Researcher: The target is a HEPN domain-containing protein: MAEMSDHQDSDHFSYERTWDEIESMLDKAERKLNFHQLKMHQYRSKSKAWMFHARNFKALQGVVKTLRWTLGDKNIKHPLE

The starting minibinder is: SPEKLTPAEKARLRAEVEELKQEYVAQGSDPDVAELAAIAAVAVQLMKNGNRGKGVSFALDRMKSVFWS

The two are predicted to dock like this:
Amino acid sequence: MAEMSDHQDSDHFSYERTWDEIESMLDKAERKLNFHQLKMHQYRSKSKAWMFHARNFKALQGVVKTLRWTLGDKNIKHPLE
Amino acid sequence: SPEKLTPAEKARLRAEVEELKQEYVAQGSDPDVAELAAIAAVAVQLMKNGNRGKGVSFALDRMKSVFWS
């Protein structure tokens, strides 16, 4: 049966390996997030360089929220907002 | 299993990611960040449609490819 919904047995088996991989990706995403946040604070607000780093910081916030939502973080209601 | 994406689904989702990535790059995002954001957006859409397992599987497969490429 072709399904678009979650599967319990797959969740248990995949989740153990999946959680480790998601946590590793979250760590890498957070490192990229922090880099852009640091870089944007080195430039004048709304300068070209500031805008580049701010856009990437914002995009990475969405990536991080998506990964945390996948891990079951109760504080994440809207992963791309 | 339901969490496994068919080859047709993989191809469609990858095309959606590529389209979104290019939109994000056009807006000024770094290409690697744009790809990650596009993957996240597509995965979230799958999860909202009741396909959490497929969304998690897709996000893992594609983001891992970007991070370890």
């Amino acid at each position: 049966m072709a399904e678009m919904s979650d599967h319990q047995d797959s969740d248990h088996f995949s989740y153990e390996r999946t959680w480790d991989e998601i946590e590793s990706m979250l760590d890498k995403a957070e490192r990229k997030l922090n880099f852009h946040q640091l870089k944007m604070h080195q430039y004048r607000s709304k300068s070209k360089a500031w805008m580049f780093h701010a856009r990437n910081f914002k995009a990475l916030q969405g990536v991080v929220k998506t990964l945390r939502w996948t891990l079951g973080d109760k504080n994440i209601k809207h992963p791309l907002e | 299993s339901p969490e496994k994406l068919t080859p047709a689904e993989k191809a469609r989702l990858r095309a959606e990611v590529e389209e979104l990535k290019q939109e994000y790059v056009a807006q000024g995002s770094d290409p690697d960040v744009a790809e990650l954001a596009a993957i996240a957006a597509v995965a979230v859409q799958l999860m909202k449609n009741g396909n959490r397992g497929k969304g998690v599987s897709f996000a893992l497969d594609r983001m891992k490819s970007v991070f370890w490429s």

Modeller: All structures and binding changes here are computed, and none is confirmed by measurement.

Researcher: The first candidate swaps Asp32→Glu in the binder's second helix. The start has no reliable pose, so Asp32's contacts are unknown. Is predicted affinity enhanced?

Modeller: Yes, greatly, and the swap is kept. Glu32 forms a salt bridge with target Lys32, probably because the longer side chain brings its negative charge within reach.

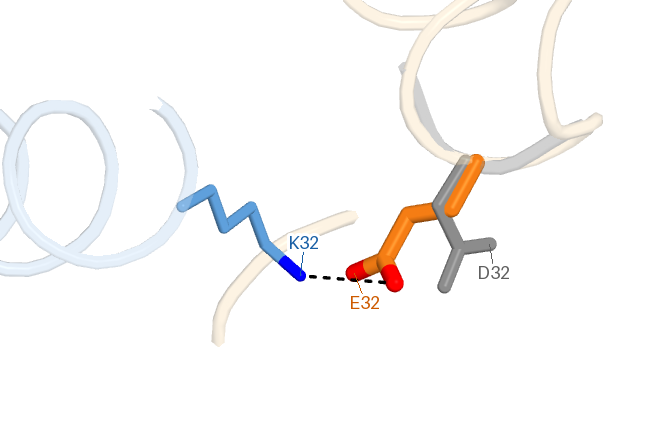
Asp32→Glu by target Lys32, old binder overlaid on the new pose, with the old side chain gray, the new orange and target residues blue. Dashes in these pictures mark polar contacts in a single prediction; a bond that most other predictions lack is treated as absent in the text.

Researcher: Next come Leu60→Ala and Phe67→Leu in the third helix. Leu60 rests on target Ile22, and Phe67 on target Met25, Lys28, Ala29 and Lys32. Is modelled binding better, worse or the same?

Modeller: Much worse, so both are dropped. No dependable pose emerges. Shrinking two hydrophobic side chains may remove too much packing, but their effects can't be separated.

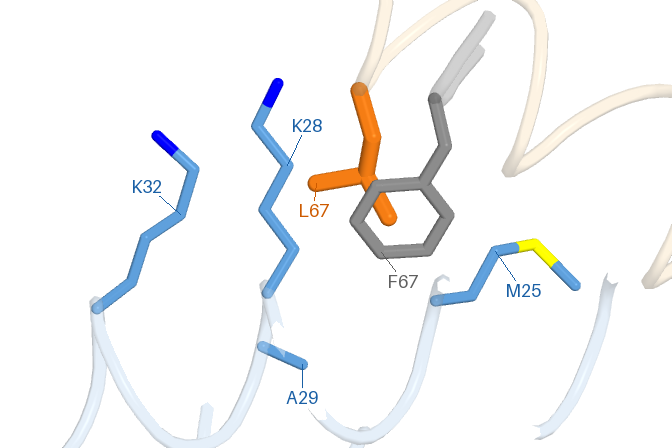
Phe67→Leu with target Met25, Lys28, Ala29 and Lys32.

Researcher: Where does Arg14→Val with Leu60→Trp stand against the best design so far? Arg14, in the first helix, has no stable contact, while Leu60 meets target Ile22.

Modeller: Far ahead in the predictions, and both carry forward. Val14 makes no lasting contact, but Trp60 covers target Glu21, Ile22 and Met25. Binder Met63 gains target Met25, while binder Lys64 loses its packing and salt bridge with target Glu21. Broader hydrophobic contact may help, though neither swap is isolated.

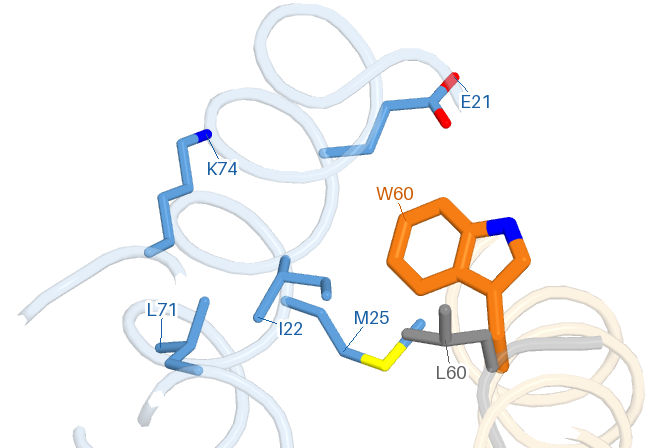
Leu60→Trp with target Glu21, Ile22 and Met25.

Researcher: Binder Trp68, in the third helix, lies against target Ser24, Met25 and Lys28. Does Trp68→Phe enhance computed affinity?

Modeller: No, it is diminished, so Trp68 stays. Phe68 touches target Glu21, Ser24 and Met25. Binder Met47 and Arg52 lose target Trp69, and binder Met63 loses target Met25, suggesting that the smaller ring loosens this design's wider fit.

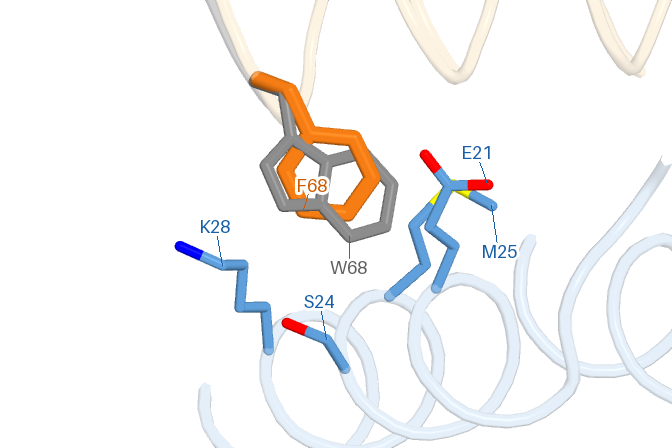
Trp68→Phe with target Glu21, Ser24, Met25 and Lys28, old binder overlaid on the new pose.

Researcher: Take Asp30→Glu, Arg52→Ala, Trp60→Lys and Phe67→Tyr. Loop residue Asp30 touches target Phe52, and its backbone hydrogen-bonds to target Asn56. Arg52 bonds to target Trp69's backbone, while Trp60 and Phe67 cover the patch around target Met25. Is predicted binding better, worse or unchanged?

Modeller: Far worse, with no credible pose, and none is kept. Adding polarity to a hydrophobic patch and removing a hydrogen bond could both contribute.

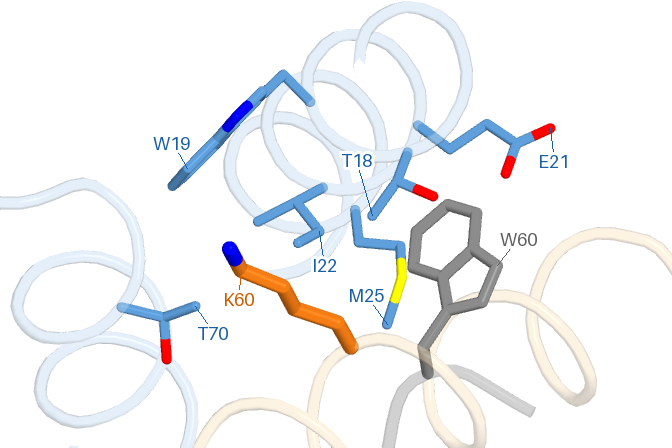
Trp60→Lys with target Glu21, Ile22 and Met25.

Researcher: Where does the candidate with Ser29→Tyr, Ser57→Asp and Ala59→Leu stand? Loop residue Ser29 only grazes target Phe52, Arg55 and Asn56. The other two, in the third helix, lack steady contacts.

Modeller: Ahead, as modelled, and all three stay. Tyr29 lies against target Arg55, Asn56 and Ala59, Asp57 salt-bridges target Arg17, and Leu59 meets target Thr66, Leu67 and Thr70. Binder Gln27 and Arg52 lose hydrogen bonds, but the added contacts plausibly outweigh that.

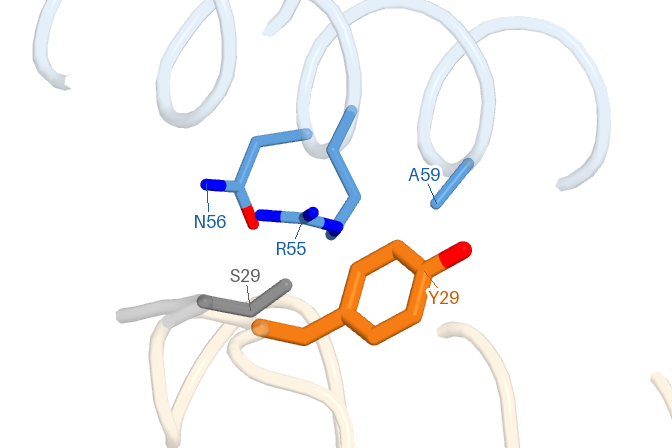
Ser29→Tyr with target Arg55, Asn56 and Ala59.

Researcher: Now Ala41→Glu, Trp60→Leu, Phe67→Leu and Trp68→Phe. Ala41, in the second helix, brushes target Leu80. Trp60 currently touches target Arg17, Ile22, Met25, Leu67 and Leu71, and the other two rings share target Met25 and Lys28. Is expected affinity enhanced?

Modeller: Yes, and all four are adopted. Glu41 has no stable partner and Leu60 makes only light contact, while binder Leu67 and Phe68 retain their predecessors' partners. Binder Ala40, Lys48 and Lys64 gain target Val63, Trp69 and Met25 respectively, though binder Glu32 and Leu36 lose packing. The smaller side chains may settle better together, but the contacts don't clearly explain the gain.

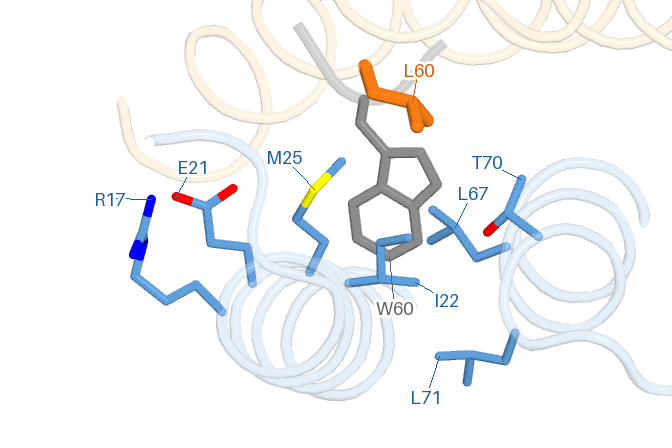
Trp60→Leu with target Arg17, Ile22, Met25, Leu67 and Leu71.

Researcher: Consider Glu32→Tyr, Val44→Glu and Leu60→Tyr. Glu32 pairs with target Lys32, second-helix Val44 sits on target Thr66 and Trp69, and Leu60 skims target Ile22, Met25 and Leu67. Is computed binding better, worse or the same?

Modeller: Much worse, so they are discarded. The pose shifts, with Tyr60 hydrogen-bonding to target Thr70. Tyr32 touches target Lys32 without a salt bridge, and Glu44 finds no steady partner. Losing both the charge pair and valine's packing is a likely cause.

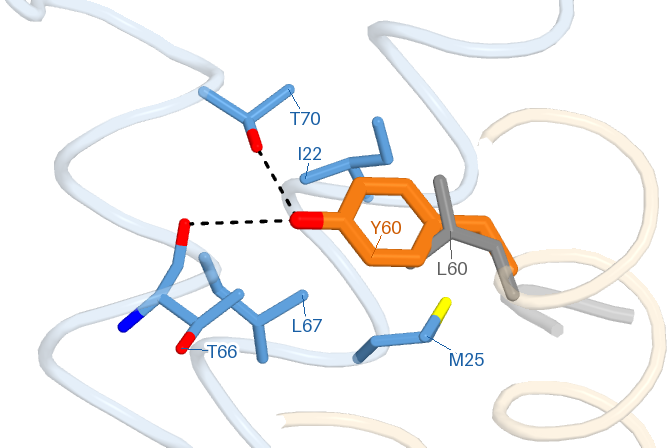
Leu60→Tyr with target Ile22, Thr66 and Thr70.

Researcher: Where do Asp30→Val, Met63→Tyr and Phe68→Leu leave the design? Asp30 contacts target Phe52 and Asn56. In the third helix, Met63 nestles against target Met25, Val63 and Leu67, and Phe68 against target Ser24, Met25 and Lys28.

Modeller: Far behind in predicted binding, and none stays. There is no trustworthy pose to explain why, though a rigid tyrosine might not fit where flexible methionine does.

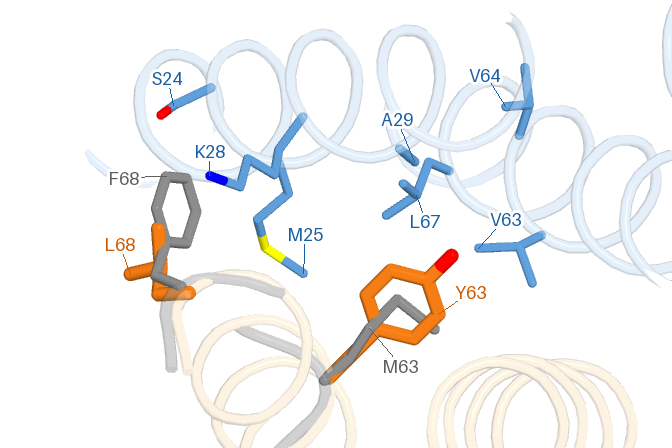
Met63→Tyr and Phe68→Leu overlaid on the earlier pose, with target Ser24, Met25, Lys28, Val63 and Leu67.

Researcher: Next are Val33→Trp, Asp57→Met and Lys64→Arg. Second-helix Val33 touches target Asn56 and Leu60, Asp57 now just grazes target Phe13, and Lys64 salt-bridges target Glu21 while resting on target Met25. Is modelled affinity enhanced?

Modeller: No, it is sharply diminished, with no reliable pose, so these are dropped. Tryptophan may crowd valine's site, but the other swaps could share the blame.

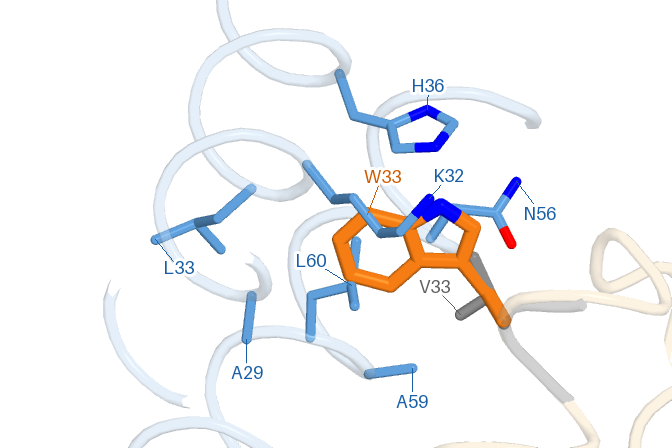
Val33→Trp overlaid on the earlier pose, with target His36, Asn56 and Leu60.

Researcher: Asp30→Pro alone changes the loop residue that touches target Phe52 and bonds through its backbone to target Asn56. Is predicted binding better, worse or the same?

Modeller: Far worse, so Asp30 remains. Pro30 still meets target Phe52, but the hydrogen bond disappears, the pose moves and binder Glu32 loses its salt bridge. Proline lacks a backbone NH and restricts loop shape, which could account for this.

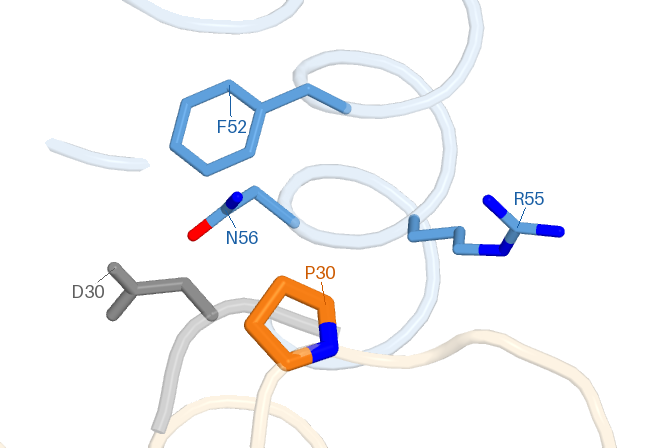
Asp30→Pro with target Phe52, Arg55 and Asn56.

Researcher: Where does the candidate with Val14→Arg, Lys48→Asn and Phe58→Leu stand? Second-helix Lys48 leans on target Trp69, while Val14 and third-helix Phe58 have no lasting contacts.

Modeller: Ahead, by prediction, making it the best design so far. Asn48 keeps target Trp69, and neither Arg14 nor Leu58 steadily engages the target. The pose shifts, binder Val44 gains target Pro79 and Leu80, and binder Arg52 hydrogen-bonds to target Thr70's backbone. The benefit may come from that repositioning.

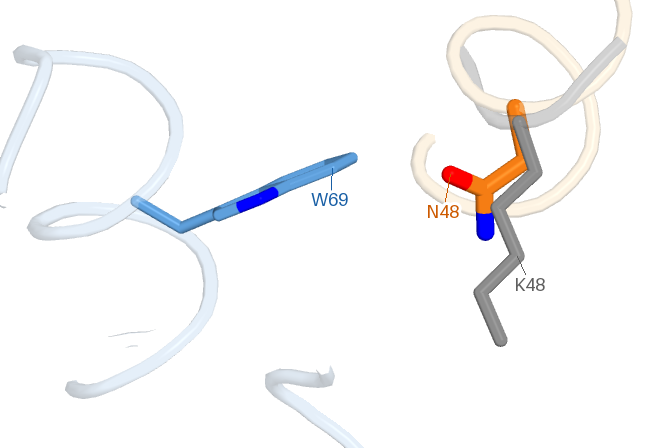
Lys48→Asn with target Trp69.

Researcher: Now Tyr29→Glu, Glu41→Leu, Val44→Met and Met63→Ile. Tyr29 covers target Arg55 and Ala59, and Glu41 now touches target Leu80. Val44 meets target Thr66, Trp69, Pro79 and Leu80, and Met63 meets target Met25, Val63 and Leu67. Is computed affinity enhanced?

Modeller: No, it is greatly diminished, and none carries forward. No convincing pose appears. Reshaping four packing residues may spoil the fit, even though three replacements are hydrophobic.

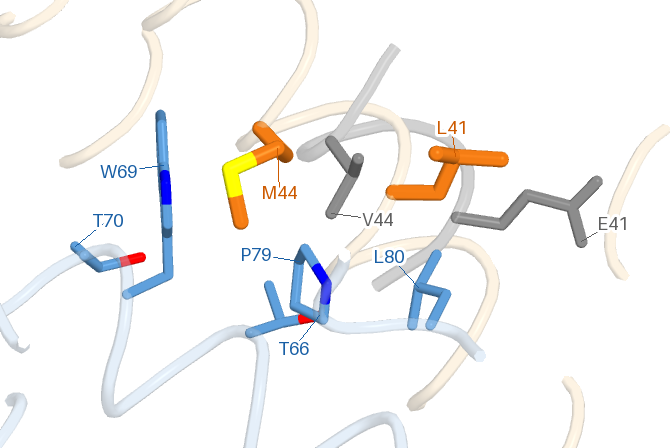
Val44→Met and Glu41→Leu with target Thr66, Trp69, Pro79 and Leu80.

Researcher: Val33→Tyr alone replaces the valine lying against target Asn56 and Leu60. Is expected binding better, worse or unchanged?

Modeller: Much worse, so Val33 stays. Tyr33 keeps both partners and adds packing and a hydrogen bond with target His36. However, binder Gln27 loses its hydrogen bond to target Arg55, and binder Ala40 loses target Val63. The bulky ring may prop the surfaces apart.

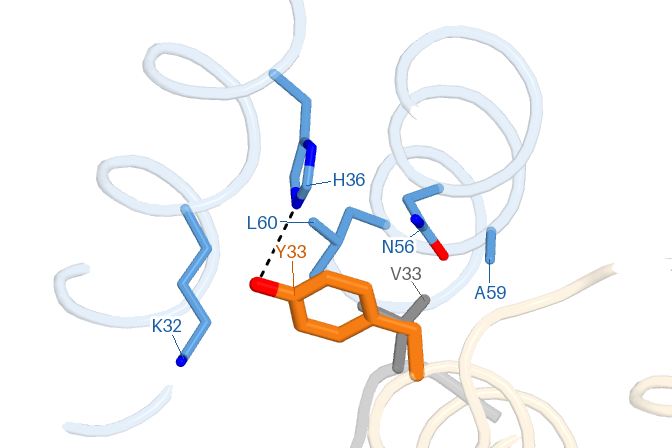
Val33→Tyr with target His36, Asn56 and Leu60.

Researcher: Where do Tyr29→Met, Leu36→Ile and Ala37→Phe place the design? Tyr29 rests on target Arg55 and Ala59. In the second helix, Leu36 skims target Lys32, Leu60 and Val63, and Ala37 skims target Ala59 and Val63.

Modeller: About level in the predictions, so they aren't adopted. Met29 keeps tyrosine's partners, Ile36 packs against target Val63, and Phe37 against target Ala59 and Val63. Binder Leu67 loses target Ala29, so gains and losses may cancel.

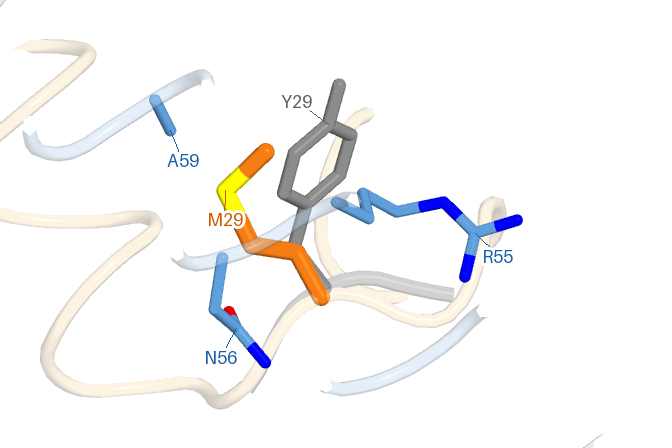
Tyr29→Met with target Arg55, Asn56 and Ala59.

Researcher: Take Val33→Lys, Ala40→Ile and Glu41→Asp, all in the second helix. Val33 contacts target Asn56 and Leu60, Ala40 target Val63 and Thr66, and Glu41 target Leu80. Is predicted affinity enhanced?

Modeller: No, it falls steeply, leaving no dependable pose, and the swaps are rejected. A charge beside target Leu60 or extra bulk at binder position 40 might be responsible.

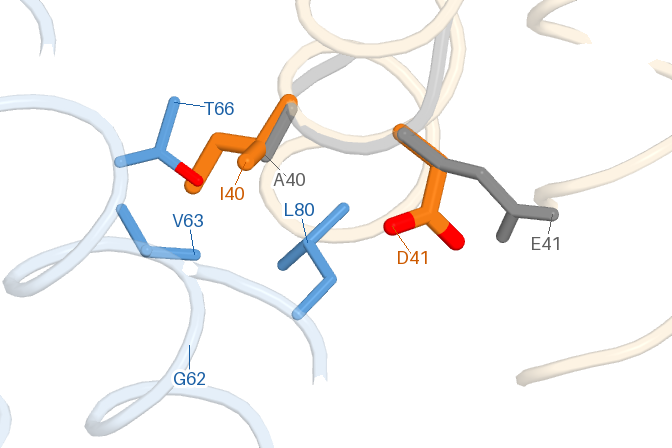
Ala40→Ile and Glu41→Asp overlaid on the earlier pose, with target Gly62, Val63, Thr66 and Leu80.

Researcher: Which design is best overall?

Modeller: The candidate that adds Val14→Arg, Lys48→Asn and Phe58→Leu, predicted to bind far better than the start: SPEKLTPAEKARLRAEVEELKQEYVAQGYDPEVAELAAIAEVAVQLMNNGNRGKGVDLLLDRMKSVLFS

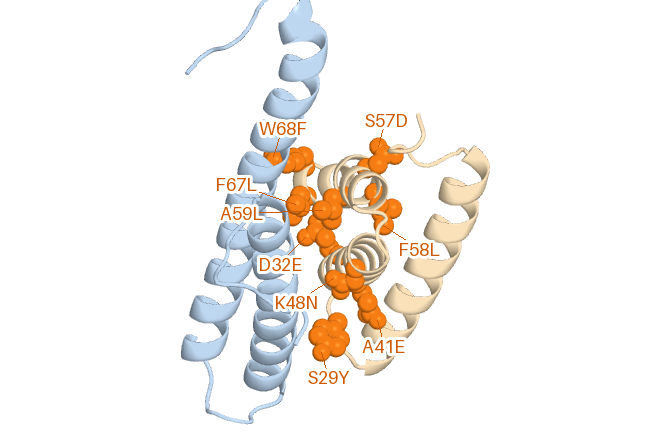
The final complex, target pale blue and binder pale orange, with side chains that differ from the start as orange spheres.

Researcher: What does this target want from a binder?

Modeller: The predictions favor hydrophobic packing supported by charge pairs. Binder Leu59, Leu60, Met63, Leu67 and Phe68 cover the surface around target Ile22 and Met25. Binder Ala40, Glu41, Val44, Met47 and Asn48 line target Val63, Thr66, Trp69, Pro79 and Leu80. Binder Lys64 pairs with target Glu21, and binder Glu32 with target Lys32, where glutamate far outperforms aspartate.

They also favor a compact binder Val33, a sizeable side chain such as tyrosine at binder position 29, and backbone hydrogen bonds from binder Gln27 and Asp30 to target Arg55 and Asn56.

In the binder, they most clearly disfavor proline at 30 and tyrosine at 33. Grouped swaps argue less firmly against charge at 33, 44 or 60, extra bulk at 40, and replacing Met63. Context matters too: Trp68→Phe loses alone yet belongs to a winning combination.